Side-chain changes in a minibinder against shikimate dehydrogenase

The target is shikimate dehydrogenase (NADP(+)).

Target sequence: MKAVYTLDDLASRGMLDAGADKPARLAVIGHPIAHSASPKMHQAALDAHGIDARYIRIDVEPGQVAECFRQMRGLGFIGCNVTVPHKLEAMENCEVHPDAVALGAVNTIRFDGDATRGFNTDGPGFASAIEDDFGVEFAALSVVIAGAGGGAGQAIATQGCLSGVRKLVLVNRTVDKLTGLVVRLERISGNTEIVALSFDDPSLAAHCLACELVVNTSSVGLKAGDPSILASDCLKKDHLVYDTIYQPPVTPLLALANEAGSRTSNGLSMLVNQGALAFRHWFPGTDPLPMMKQVFRQE

Starting binder sequence: SEEEARREAYAQLDLQIDFAERIFEKFRRQGEGKDARLFVDFGPVNLLYAIEDSDELTAEDRRYLSRRLKKAIRKMERELRR

Every structure and binding outcome here is a computed prediction, not a measurement.

The D35E change is predicted to be neutral for binding. D35, in the binder's second helix, packs against the target's V101, whereas the longer glutamate only grazes it. The starting design remains the template, the best design so far, on which each variant is built.

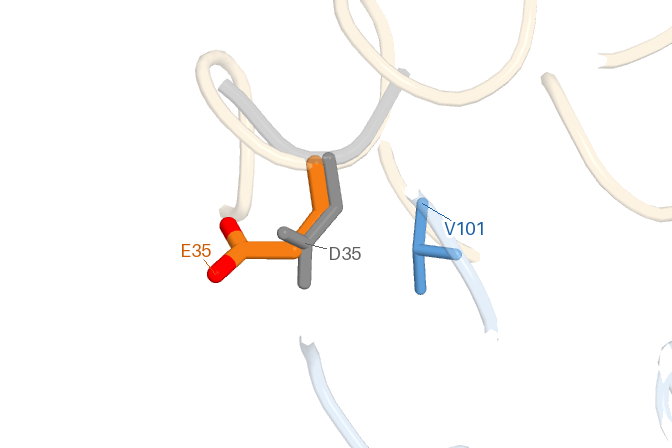
D35E beside the target's V101, with the old side chain gray, the new one orange and target residues blue. Here and below, any dashes link polar atoms that lie close in one sampled model; the text goes by what most predictions agree on, which may be fewer bonds.

The Y49M variant is predicted to bind more tightly than the template. In the second helix, tyrosine lies against the target's G180 and R184, while methionine settles on G150, G151 and Q154. Glycines leave the backbone exposed, and a slim, flexible side chain may fit that surface better than a rigid ring. Elsewhere, binder residues L38 and L47 gain packing on the target's V101 and L88 respectively, while Q16 and N46 lose hydrogen bonds and V45 loses its packing. Y49M is carried forward.

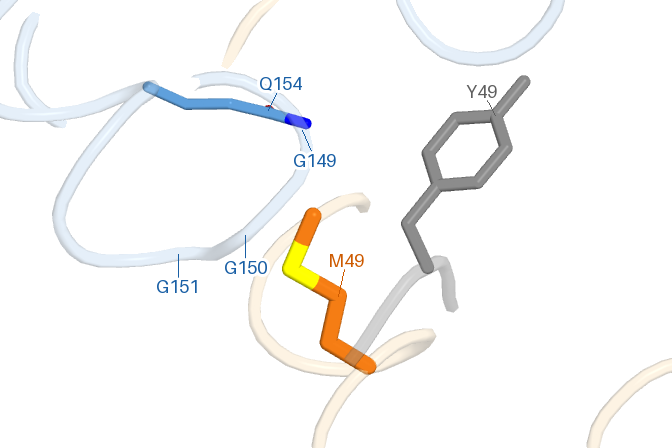
Y49M near the target's G149, G150, G151 and Q154, with the old binder laid onto the new pose.

For the binder carrying I23M + F39Y + M49W, predicted association is strongly disfavored relative to the template. I23 in the first helix and F39 in the second both pack on the target's L88 and M91. Their replacements keep M91 but lose L88, while W49 touches the same residues as M49. Poorer hydrophobic packing around L88 is a plausible cause, though the three changes cannot be separated. None is kept.

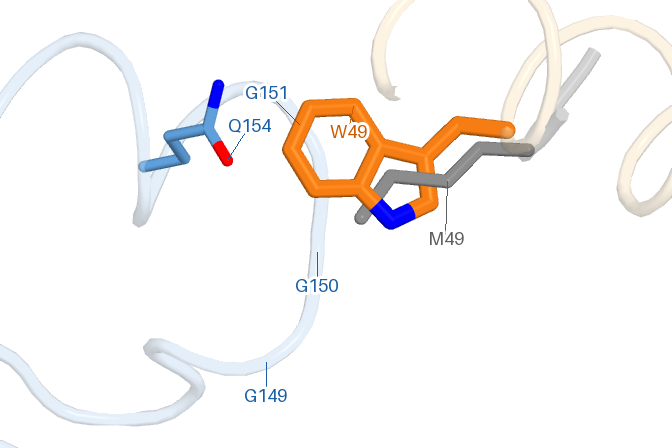
M49W with the target's G149, G150, G151 and Q154.

If the binder undergoes F19I + K26R + L38Q, its complex is expected to form more readily. In the first helix, I19 retains the phenylalanine's contacts with the target's E89 and E92 and adds L88. R26, like lysine, hydrogen-bonds to the backbone of the target's M91, E92 and C94, where carbonyls at a helix end suit a positively charged donor. In the second helix, Q38 packs on the target's A102, whereas leucine lay on V101. The added L88 contact may help, but no change can be credited alone. All three enter the template.

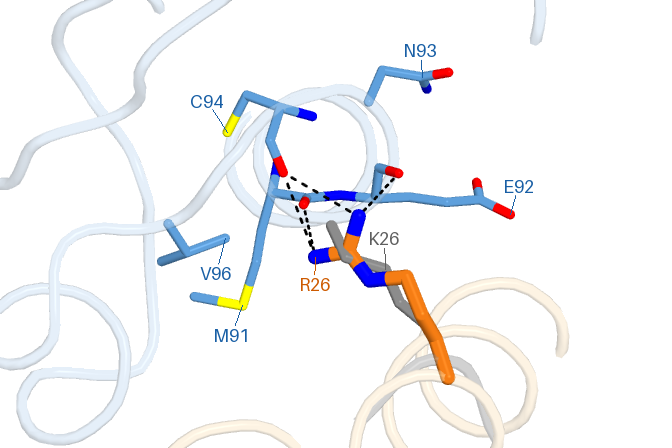
K26R with the target's M91, E92, N93, C94 and V96.

Should K75A be adopted, the target is predicted to be held about equally tightly. Neither side chain at this third-helix position makes a lasting contact with the target, which probably explains the tolerance. The template keeps K75.

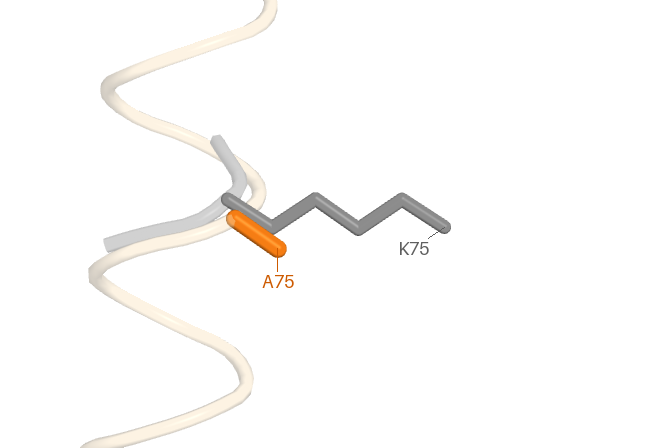
K75A, with no target residue near enough to draw.

With D35L, predicted binding is weakened relative to the template. Leucine keeps the aspartate's contact with the target's V101 and adds P98, a seemingly good hydrophobic match. However, the binder's I23 loses the target's L88, R26 loses its hydrogen bond to C94, and M49 loses G150. These losses may outweigh the gains, which include new contacts by the binder's N46 and M49. D35 stays.

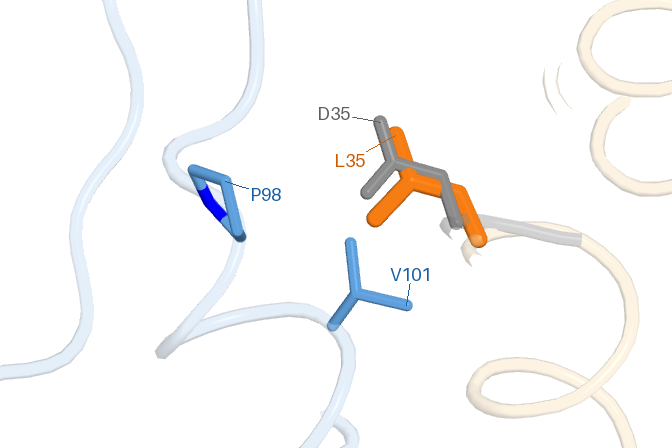
D35L with the target's P98 and V101.

The Q16N + V45Y + S54N changes are together predicted to be neutral for binding. In the first helix, Q16 only brushes the target's P85 and L88, while the shorter asparagine hydrogen-bonds to the P85 backbone. Y45, in the second helix, packs on the target's R184 as valine does, and loop position 54 has no stable contact before or after. Even with a new salt bridge from the binder's E52 to the target's K177, the template stands.

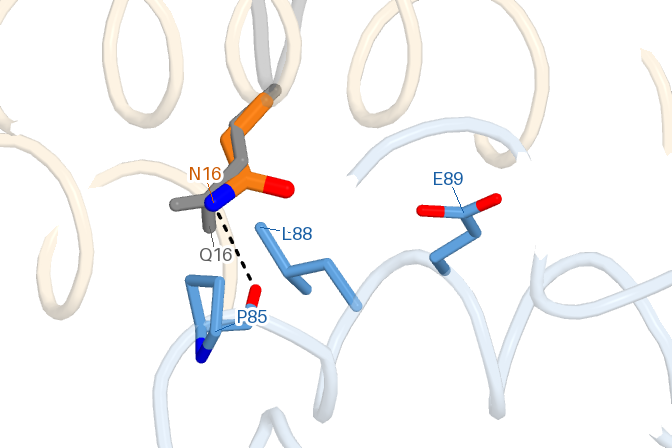
Q16N with the target's P85, L88 and E89.

The P44A variant is predicted to bind about as tightly as the template. Neither residue at this second-helix position steadily touches the target. Alanine generally suits a helix better than proline, but no benefit appears here, and P44 is retained.

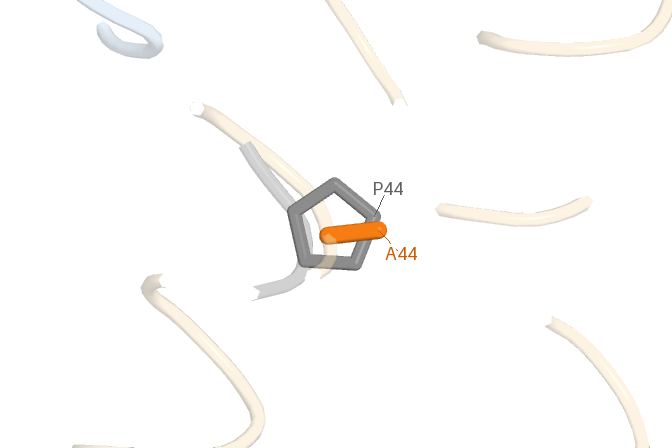
P44A, with no target residue within drawing range.

For the binder carrying V45Y alone, predicted association is on par with the template. Both side chains pack on the target's R184, while the binder's F39 loses the target's L88. The position apparently has room for a ring without needing one, and that single loss of L88 packing is tolerated. V45 stays.

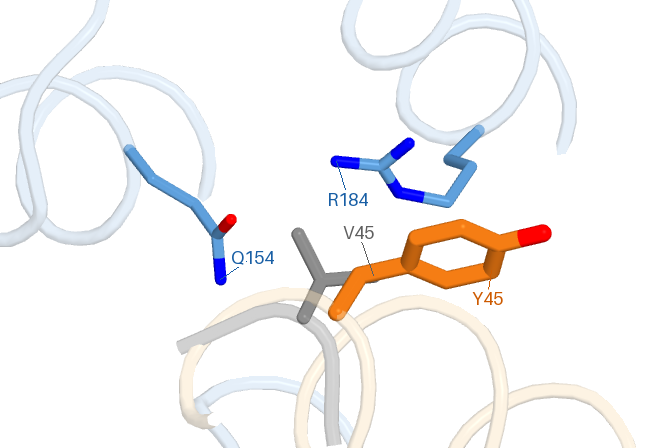
V45Y with the target's Q154 and R184.

If the binder undergoes Q16N alone, the complex is expected to form about as readily. Asparagine again turns a glancing contact into a hydrogen bond with the target's P85 backbone, while the binder's V45 slips off the target's R184. The effects may cancel, or the bond may merely replace one to water. The change is not kept.

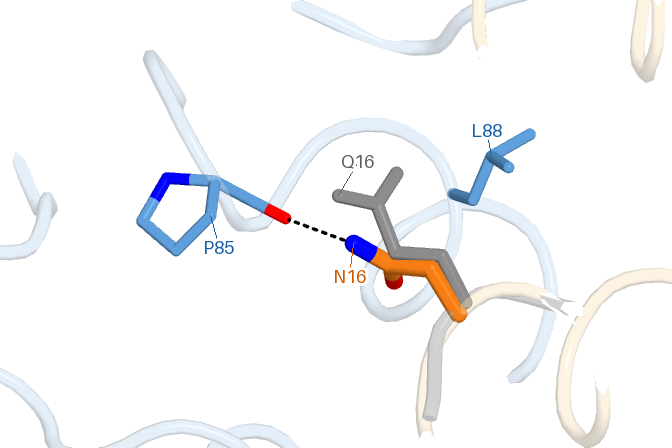
Q16N with the target's P85 and L88.

Should R22K be adopted, the modelled hold on the target is about equally tight. R22, in the first helix, packs on the target's E92 and forms a salt bridge with it. Lysine keeps only the packing, which suggests that the bridge contributes little. The template is unchanged.

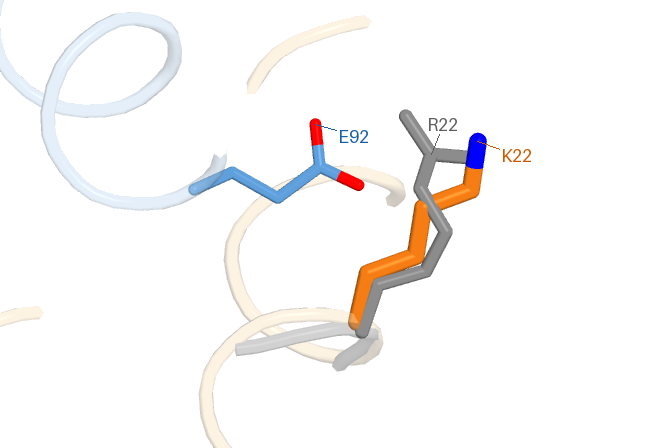
R22K beside the target's E92.

With I19M + R37D + F39N, predicted binding is greatly weakened. In the template, I19 and F39 share the target's L88, and R37 in the second helix lies against the target's like-charged R187. Aspartate could in principle relieve that repulsion, while asparagine removes a large hydrophobic surface at position 39. The variant cannot be placed reliably on the target, so its contacts offer no explanation. It is set aside.

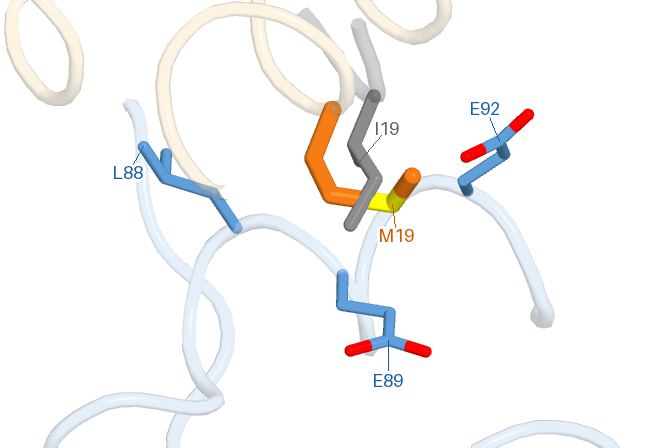
I19M with the target's L88, E89 and E92.

The I23A + R26L + R37L changes are predicted to hurt binding severely. Alanine gives up I23's packing on the target's L88, M91 and E92. L26 touches the target's E92, but its side chain cannot donate arginine's hydrogen bonds. L37 removes the charge beside the target's R187 and most of the contact too. Losing the packing and hydrogen bonds together probably explains much of the decline. The template stands.

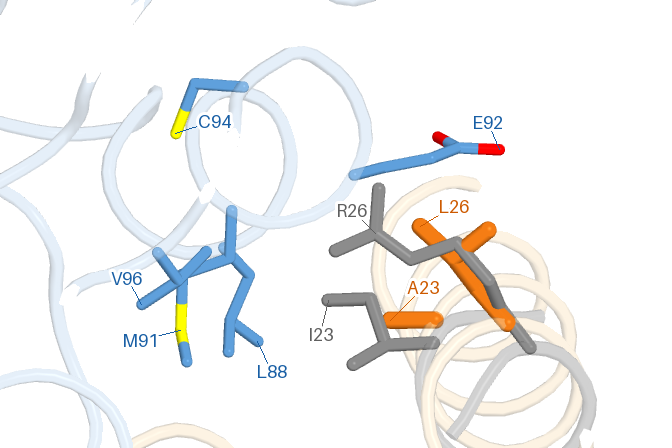
R26L and I23A with the target's L88, M91, E92, C94 and V96.

The Q16L + Q38I + V45Q variant is predicted to bind less tightly than the template. L16 packs on the target's L88, which glutamine only skims. I38 adds V101 to the A102 contact, and Q45 stays on R184 as valine does. The binder's M49 shifts from the target's G150 to G149. These contacts, mostly gains, do not clearly explain the decline. Nothing is carried forward.

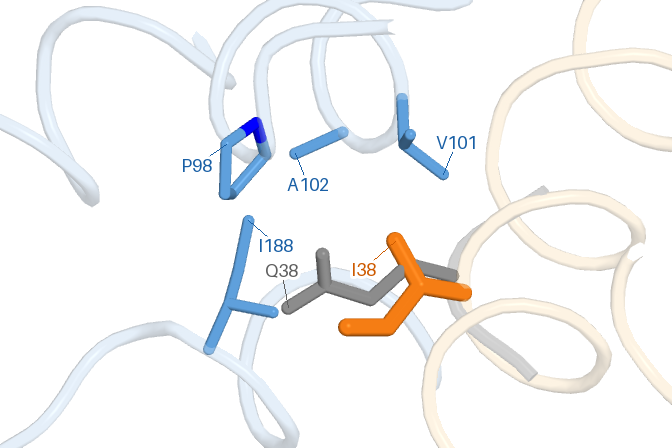
Q38I with the target's P98, V101, A102 and I188.

For the binder carrying I23A + R37M + F39I, predicted association is strongly disfavored. Both I23 and F39, which cover the target's L88 and M91, become smaller, and methionine removes the charge facing the target's R187. No trustworthy binding arrangement emerges, so lost hydrophobic packing is only a likely cause. The template is retained.

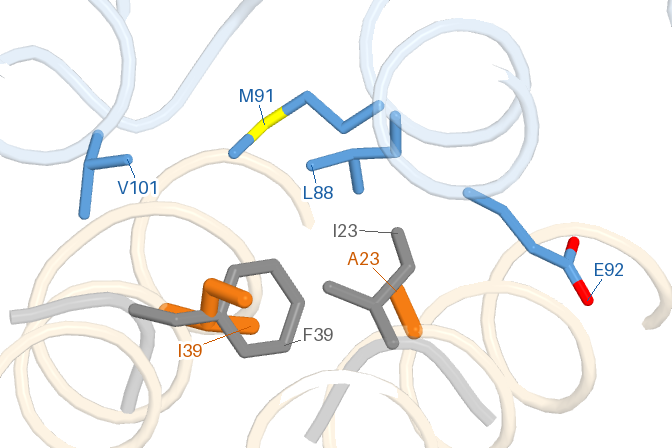
I23A and F39I with the target's L88, M91, E92 and V101.

The best design overall carries F19I + K26R + L38Q + Y49M. It is predicted to bind far better than the starting design, with a confidently modelled interface.

Final binder sequence: SEEEARREAYAQLDLQIDIAERIFERFRRQGEGKDARQFVDFGPVNLLMAIEDSDELTAEDRRYLSRRLKKAIRKMERELRR

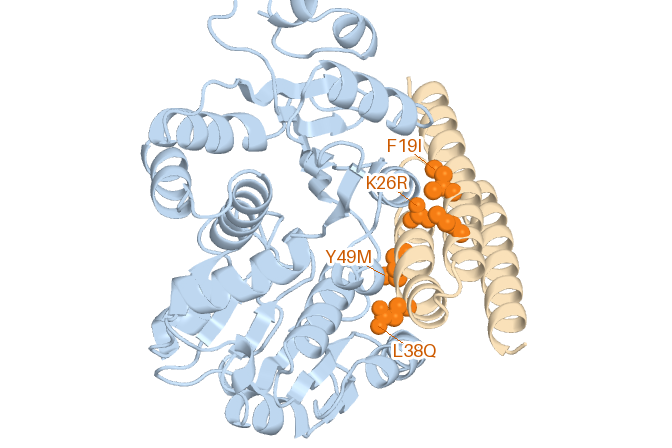
The final complex, with the target pale blue, the binder pale orange and side chains that differ from the start as orange spheres.

The predictions favor hydrophobic cover for the target's L88 and M91, supplied by the binder's I23 and F39, with I19 and L47 also on L88. They favor a positively charged donor at binder position 26 for the backbone of the target's M91, E92 and C94, and methionine over tyrosine at 49, beside the target's G150. The final interface also uses the binder's F42 against the target's A102, R184, L185 and I188, and D41 in a salt bridge with R187, though neither is varied. Binder positions 22, 44, 45 and 75 tolerate the changes tried, as does 16 with asparagine.

The predictions argue against leucine at binder position 35 and against adding hydrophobic contacts for their own sake. Above all, they disfavor disturbing I23 or F39: every variant that does so fares far worse, although each carries other changes, and removing the charge of R37 never compensates.